User: The target is a bacterial VOC family protein: MTTAPTWLGPIRQTAFVVPDIEKAAREWASTQGVGPWFLYHVEVENTLYRGEKVTMRARMGLAHTGGQQIELIQPDLSLPSIYREFLEAGGTGVHHVCYWSNIERSRQHFENLGSEVVQHGTTATGNEFLYLSGNCGLPYLEFVDPNESMAAFFAKIAEAAAQWDGVEAIAAY

The starting design is an 82-residue minibinder: SPPTSEEIAQLVADAIEELKELEPELLEGKRYTFEDILALVDKHADAFKKKPDYKGLTEVQVKGILHMALMFILLDVSNANN

Predicted complex (target, then binder):
């Protein structure tokens, strides 16, 4: 008897890899009404990229909409990553969806279905992230289990979206 | 051994309070670009890395904590001004 993995929870994020994050954020705001956008830098030492330890570096952008996040990722093209490989292959559209769920349980579940670990690390603020090769037409799947600091940041982004007047696409810090 | 999630959260909270003292302009509603935030991270990273609670953390980890702390400070200022 096969039981659907309801423990996985809802899709929490839909992500796009972009060559120019500020341009993409402004387009999302003006055409889709998604904003305000919170841009930040991520640098992760000892990221496993397809079995090789690398430094992963990117600019990230988050905006909240309708109970989920939209994420924009502008990778540092001088460093290897699943984001760089996507752009270099001419990739467009959705890069991944993200679940906030138990990472090891997710890894085991999807590996049993034929997925492979393609990128894995822990951010400077202690958040583990796992990327698997995708299925169901998605290029990749991401799994995170947000710590208290990250969950608080996500809540502030959602609050900003609820109060947003639609004028400034990129949040002024 | 790597710090726990709770230890990281405390470091972020402590950095928030200390950065408010070191950079009081953060609370004045001045606009900060992404590049301005990275410059502030770079300005303070060495001093924070020397603190006992940061012993054993890499420069990249220290910078990540400061970045998060600055984003929390500035988000709170922005939300209060709306």

Where do they meet?

Expert: The target offers strands carrying Phe38, Tyr40, His41 and Arg59, a helix carrying Phe153 and Lys156, and loops including Glu45, Thr125 and the terminal Tyr173. The binder meets them mainly through helices 3 and 4. All structures and binding outcomes here come from computed models of the complex, not from measurements.

User: Phe34, in binder helix 3, rests against target Tyr40, His41 and Arg59. Does aspartate in place of Phe34 make the association less stable?

Expert: No, the predicted association becomes far more stable. Asp34 forms a salt bridge with target Arg59, hydrogen-bonds to His41 and touches Leu39, while binder Glu35 gains a hydrogen bond to His41. A small carboxylate probably suits this polar, basic patch better than an aromatic ring. This mutant becomes the parent sequence.

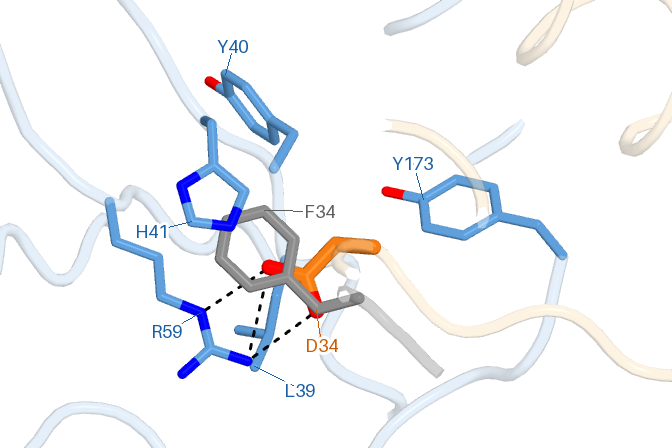
Aspartate in place of Phe34 near target His41 and Arg59, with the old side chain gray, the new one orange and target residues blue. Only one of the repeated predictions is pictured each time, with dashes for its possible hydrogen bonds; the text follows the consensus of the predictions, so the two can differ.

User: Glu35 in helix 3 hydrogen-bonds to target His41, and His67 in helix 4 grazes Tyr40 and His41. Would aspartate in place of Glu35, with glutamine in place of His67, make binding worse or better?

Expert: Better, by prediction. Asp35 keeps the hydrogen bond, and Gln67 adds one to the backbone of target His41. That added bond may explain the gain, though neither replacement is tested alone. Both carry forward.

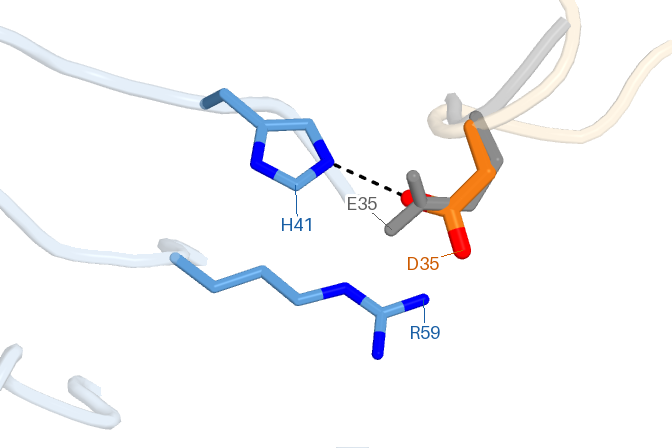
Aspartate in place of Glu35, beside target His41 and Arg59.

User: Loop residue Tyr32 shares a backbone hydrogen bond with target Tyr173, which Leu74 in helix 4 also touches. With glycine in place of Tyr32 and tryptophan in place of Leu74, is the binder less sticky?

Expert: Yes, less sticky in the model. Gly32 keeps the backbone bond and Trp74 contacts target Ala172 and Tyr173, but binder Leu75 loses Tyr173 and binder Arg31 loses its salt bridge to target Glu168. Glycine may loosen the loop, or tryptophan may crowd its neighbors. The parent sequence stays.

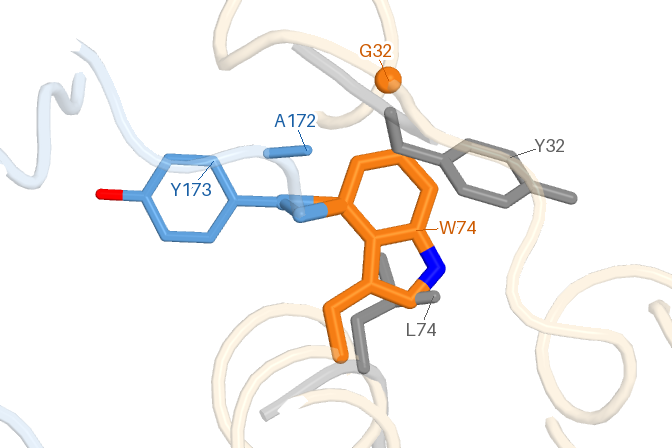
Tryptophan in place of Leu74 and glycine in place of Tyr32, near target Ala172 and Tyr173.

User: Asp35 hydrogen-bonds to target His41, while Ser78 in helix 4 has no lasting target contact. Do histidine in place of Asp35 and arginine in place of Ser78 destabilize the association?

Expert: No, it is predicted to become more stable. His35 only brushes target His41 and Arg59, but Arg78 lies against Phe38 and hydrogen-bonds to the Ala172 backbone. Binder Ser5 and Asn79 also gain hydrogen bonds, to target Asn147 and Lys156 respectively. Arginine's reach plausibly helps, but the credit belongs to the pair, and both join the parent sequence.

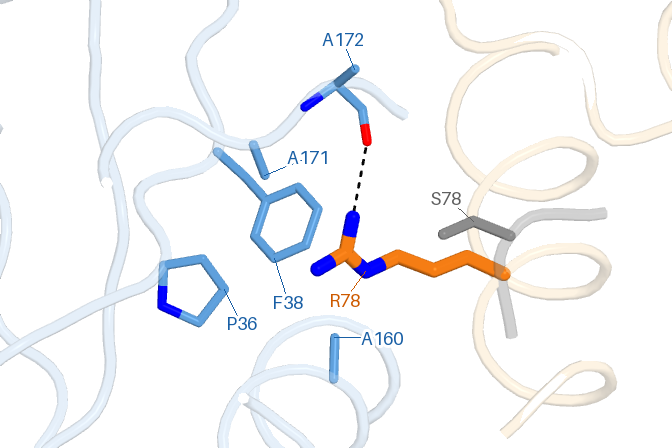
Arginine in place of Ser78, near target Phe38 and Ala172.

User: Tyr32 has its backbone bond to target Tyr173, and Leu38 in helix 3 leans on target His41. Would phenylalanine in place of Tyr32 and isoleucine in place of Leu38 make binding worse or better?

Expert: Neither, the model suggests. Both contacts persist, probably because neither needs that exact side chain. Binder His35 gains a hydrogen bond to target Arg59, while binder Ser5 loses some hydrogen bonding. Neither replacement is kept.

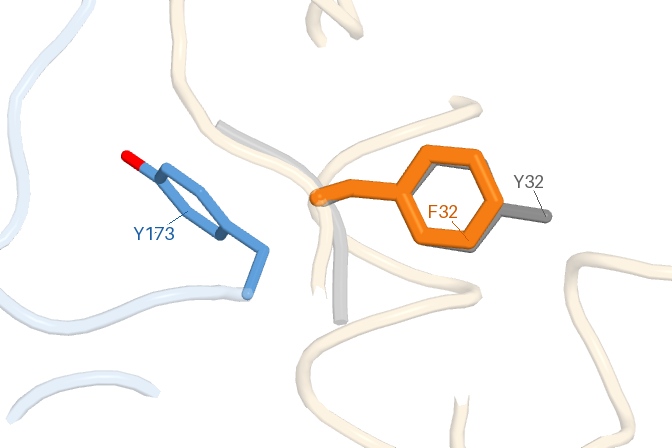
Phenylalanine in place of Tyr32, beside target Tyr173.

User: Loop residue Arg31 forms a salt bridge with target Glu168 and touches Ala172. With proline in place of Arg31, does the binder become less sticky?

Expert: No, it is predicted to be about equally sticky. Pro31 loses the salt bridge and only skims target Ala172 and Tyr173, which suggests that this charge pair contributes little. The parent sequence is unchanged.

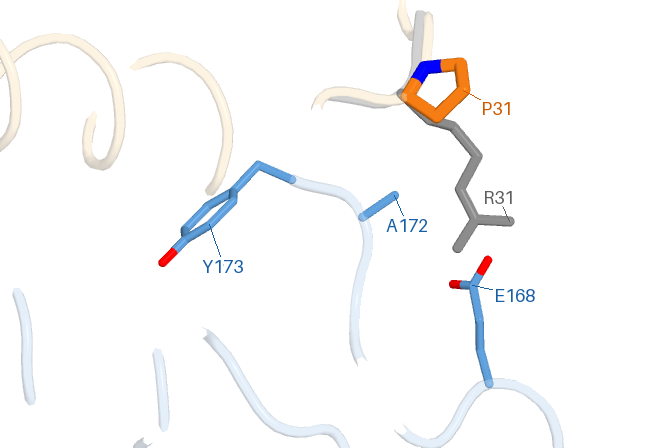
Proline in place of Arg31, near target Glu168, Ala172 and Tyr173.

User: Ile37 in helix 3 touches target Tyr173, and Phe72 in helix 4 covers Ser149, Ala152, Phe153 and Lys156. Do valine in place of Ile37 and tryptophan in place of Phe72 make the complex less stable?

Expert: No, computed stability is about the same. Val37 scarcely reaches target Tyr173, and Trp72 contacts only Ala152 and Lys156. New contacts from binder Ala9 to target Asn147 and binder Asn79 to target Glu159 may compensate. This mutant is set aside.

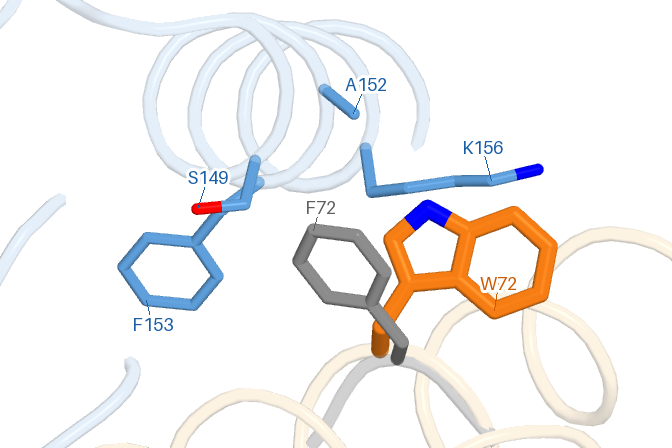
Tryptophan in place of Phe72, beside target Ala152, Phe153 and Lys156.

User: Ile37 and Leu38 sit against target Tyr173 and His41, respectively. Hypothetically, would tryptophan in place of Ile37 and methionine in place of Leu38 make binding worse or better?

Expert: Far worse, in the prediction. Trp37 touches target Tyr40 as well as Tyr173, Met38 retains His41, and binder Asn79 gains a bond to target Glu159. However, binder Ser5 loses its hydrogen bonds to target Gly126 and Asn147. The bulky indole may shift the binder's seating, though methionine could share the blame. Both are dropped.

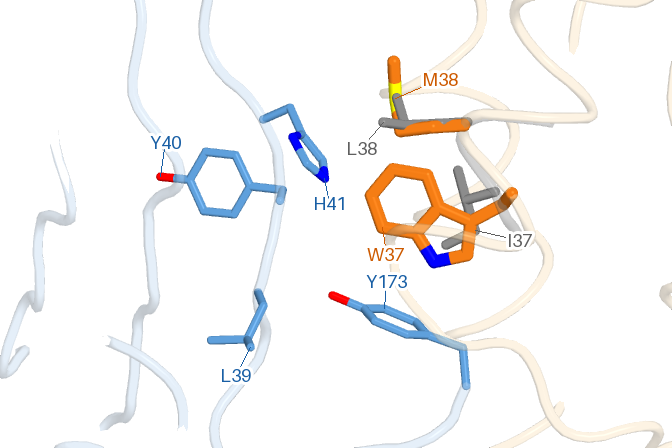
Tryptophan in place of Ile37 and methionine in place of Leu38, near target Tyr40, His41 and Tyr173.

User: Loop residue Thr58 touches and hydrogen-bonds to target Glu45, while Arg78 engages Phe38 and Ala172. With serine in place of Thr58 and tyrosine in place of Arg78, is the binder less sticky?

Expert: No, modelled stickiness is about equal. Ser58 keeps the hydrogen bond. Tyr78 gives up the Ala172 bond but spreads over target Pro36, Phe38, Ala160 and Ala171, apparently an even exchange. The parent sequence stands.

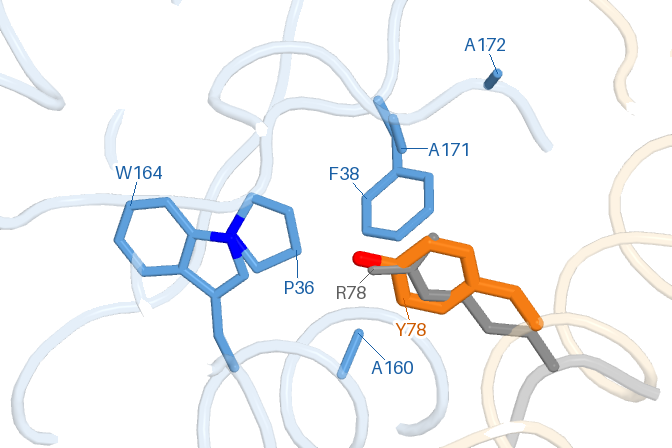
Tyrosine in place of Arg78, near target Pro36, Phe38, Ala160 and Ala171.

User: Arg31 still pairs with target Glu168, and Phe72 lies along the target helix around Phe153. Would proline in place of Arg31, together with leucine in place of Phe72, worsen or improve binding?

Expert: It improves predicted binding. Pro31 again makes only glancing contact, Leu72 keeps target Ala152, Phe153 and Lys156, and binder Ala9 meets target Asn147. Since proline alone changes little, leucine is the likely contributor, perhaps fitting against the helix more easily than either aromatic side chain. Both enter the parent sequence.

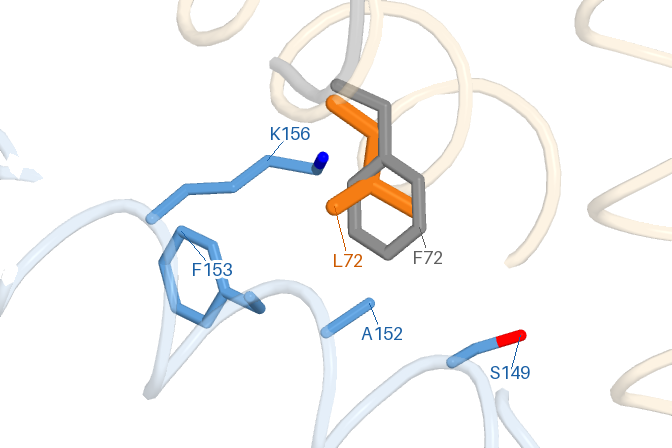
Leucine in place of Phe72, beside target Ala152, Phe153 and Lys156.

User: Asp34 bonds to target His41 and Arg59, and Thr58 to Glu45. Do glutamate in place of Asp34 and serine in place of Thr58 make the association less stable?

Expert: No, expected stability is much the same. Glu34 loses the His41 bond but touches target Leu39 and Tyr40 and keeps the Arg59 salt bridge, while Ser58 still bonds to Glu45. Charge seems to matter more than length at position 34. Neither is adopted.

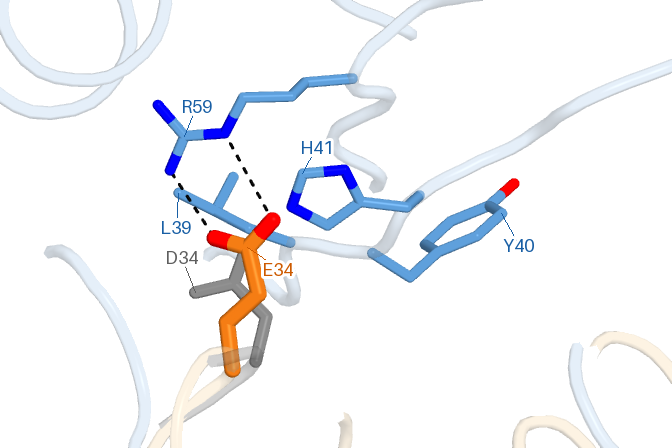
Glutamate in place of Asp34, near target Leu39, Tyr40, His41 and Arg59.

User: Leu75 in helix 4 nestles among target Phe38, Phe153, Lys156 and Tyr173. With glutamate in place of Leu75, does the binder become less sticky?

Expert: Yes, it is predicted to be less sticky. Glu75 loses target Phe153, and binder Asp76, Arg78 and Asn79 also shed contacts. Placing a carboxylate among aromatic rings probably costs more in lost hydration than nearby Lys156 repays. Leucine stays.

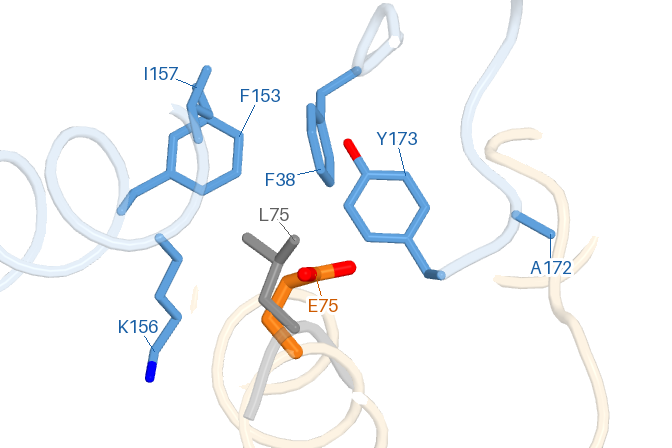
Glutamate in place of Leu75, among target Phe38, Phe153, Lys156 and Tyr173.

User: Asp76 in helix 4 forms a salt bridge with target Lys156, and Arg78 contacts Phe38 and Ala172. Would glycine in place of Asp76 and lysine in place of Arg78 make binding worse or better?

Expert: Worse, according to the model. Gly76 loses the salt bridge, Lys78 keeps the Ala172 bond but leaves Phe38, and binder Leu72 and Asn79 lose contacts with target Lys156. The missing charge, glycine's low helix propensity and the reduced packing could each contribute. The parent sequence is retained.

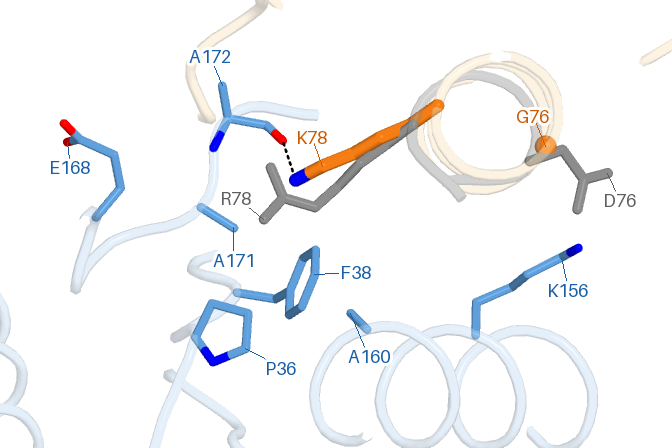
Lysine in place of Arg78 and glycine in place of Asp76, near target Phe38, Lys156 and Ala172.

User: Ser5 in helix 1 hydrogen-bonds to target Gly126 and Asn147, and Val60 in helix 4 touches Glu43 and Glu45. Do arginine in place of Ser5 and lysine in place of Val60 destabilize the complex?

Expert: No, predicted stability hardly moves. Arg5 bonds to target Asp145, Pro146 and Asn147, and Lys60 forms a salt bridge with Glu43, while binder Ala9 loses Asn147. The cost of ordering long, flexible side chains may offset the new bonds. Neither carries forward.

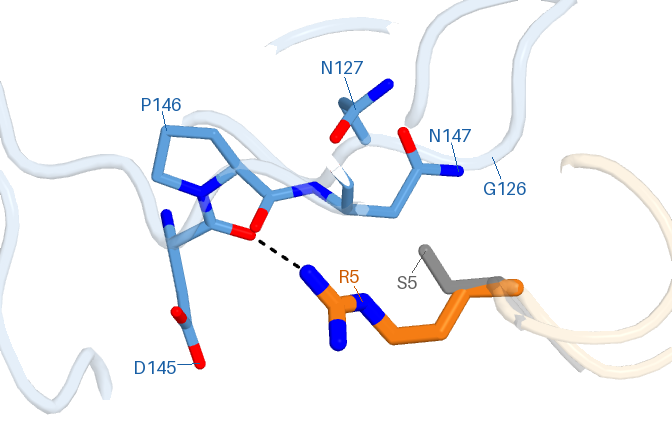
Arginine in place of Ser5, near target Gly126, Asp145, Pro146 and Asn147.

User: Loop residue Lys30 just grazes target Tyr173, and nearby Thr33 has no consistent target partner. Would glutamate in place of Lys30 and aspartate in place of Thr33 make binding worse or better?

Expert: Neither, as computed. Glu30 still grazes target Tyr173 and Asp33 finds no partner, so these positions probably lie too far out for their charges to matter much. The parent sequence stays as it is.

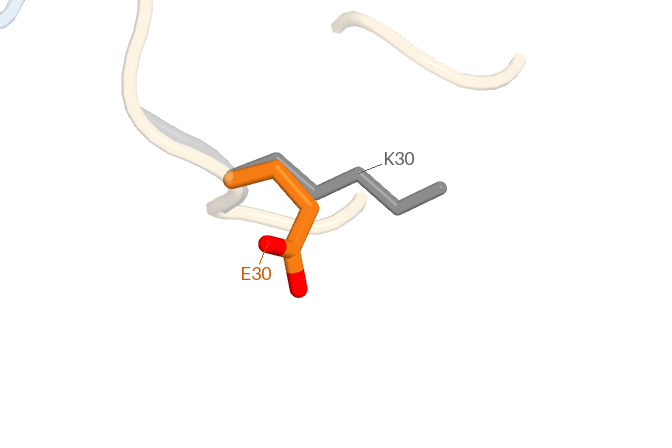
Glutamate in place of Lys30, with no target residue close enough to draw.

User: Met71 in helix 4 contacts target Tyr40, Phe153 and Tyr173, and the terminal Asn82 hydrogen-bonds to Gln163. With glutamine in place of Met71 and glutamate in place of Asn82, is the binder less sticky?

Expert: No, it is expected to be about as sticky. Gln71 loses target Tyr40 but keeps Phe153 and hydrogen-bonds to Tyr173, while Glu82 touches Gln163 without bonding. Glutamine's similar length and new bond may balance the losses. This mutant is not kept.

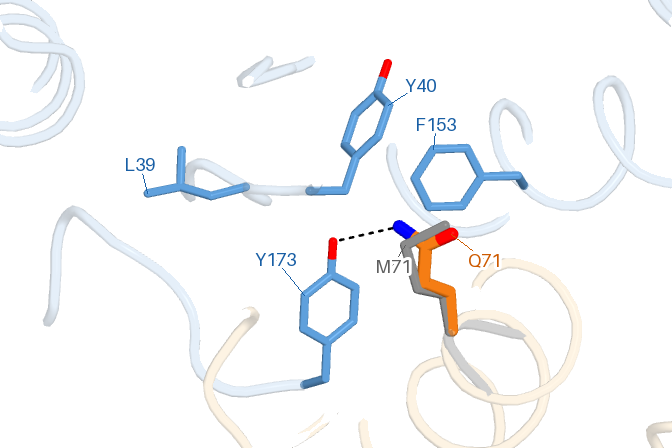
Glutamine in place of Met71, near target Tyr40, Phe153 and Tyr173.

User: Asp34 engages target His41 and Arg59, and Arg78 meets Phe38 and Ala172. Does combining glutamate in place of Asp34 with tyrosine in place of Arg78 make the association less stable?

Expert: No, modelled stability is about the same. Glu34 preserves the salt bridge, and Tyr78 covers target Pro36, Phe38, Ala160, Ala171 and Tyr173. As in their earlier pairings, both look like workable alternatives, but the parent sequence remains.

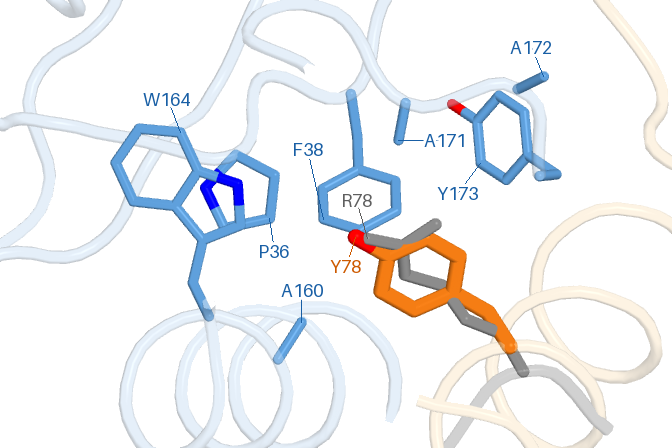
Tyrosine in place of Arg78, near target Pro36, Phe38, Ala171 and Tyr173.

User: Which design is best overall?

Expert: The predictions favor this sequence: SPPTSEEIAQLVADAIEELKELEPELLEGKPYTDHDILALVDKHADAFKKKPDYKGLTEVQVKGILQMALMLILLDVRNANN

It differs from the start by Pro31, Asp34, His35, Gln67, Leu72 and Arg78. Its predicted binding is far better, and its interface is modelled with confidence.

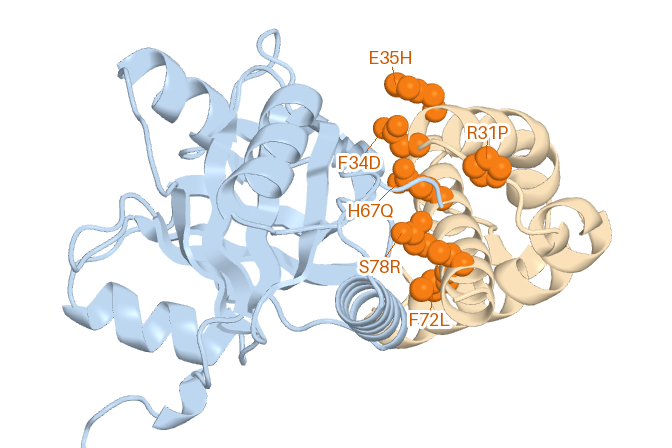
The whole final complex, with the target pale blue, the binder pale orange and side chains that differ from the start as orange spheres.

User: What does this target want from a binder?

Expert: The predictions favor an acidic side chain at binder position 34, facing target Arg59, and a largely hydrophobic face on helix 4, where Met68, Met71, Leu72 and Leu75 gather around target Phe153. Leucine appears preferable to an aromatic at 72, while 71 tolerates glutamine.

Around that core, the favored design makes polar contacts from binder to target: Ser5 to Gly126 and Asn147, a hydroxyl at 58 to Glu45, Gln67 to the His41 backbone, and Asp76 to Lys156. Arginine or tyrosine at 78 reaches target Phe38. Their individual worth is less certain, because these positions change only in paired replacements.

The models argue against a carboxylate at 75. They also disfavor tryptophan at 37 with methionine at 38, glycine at 32 with tryptophan at 74, and glycine at 76 with lysine at 78. Extra charged contacts at the rim bring no clear predicted benefit.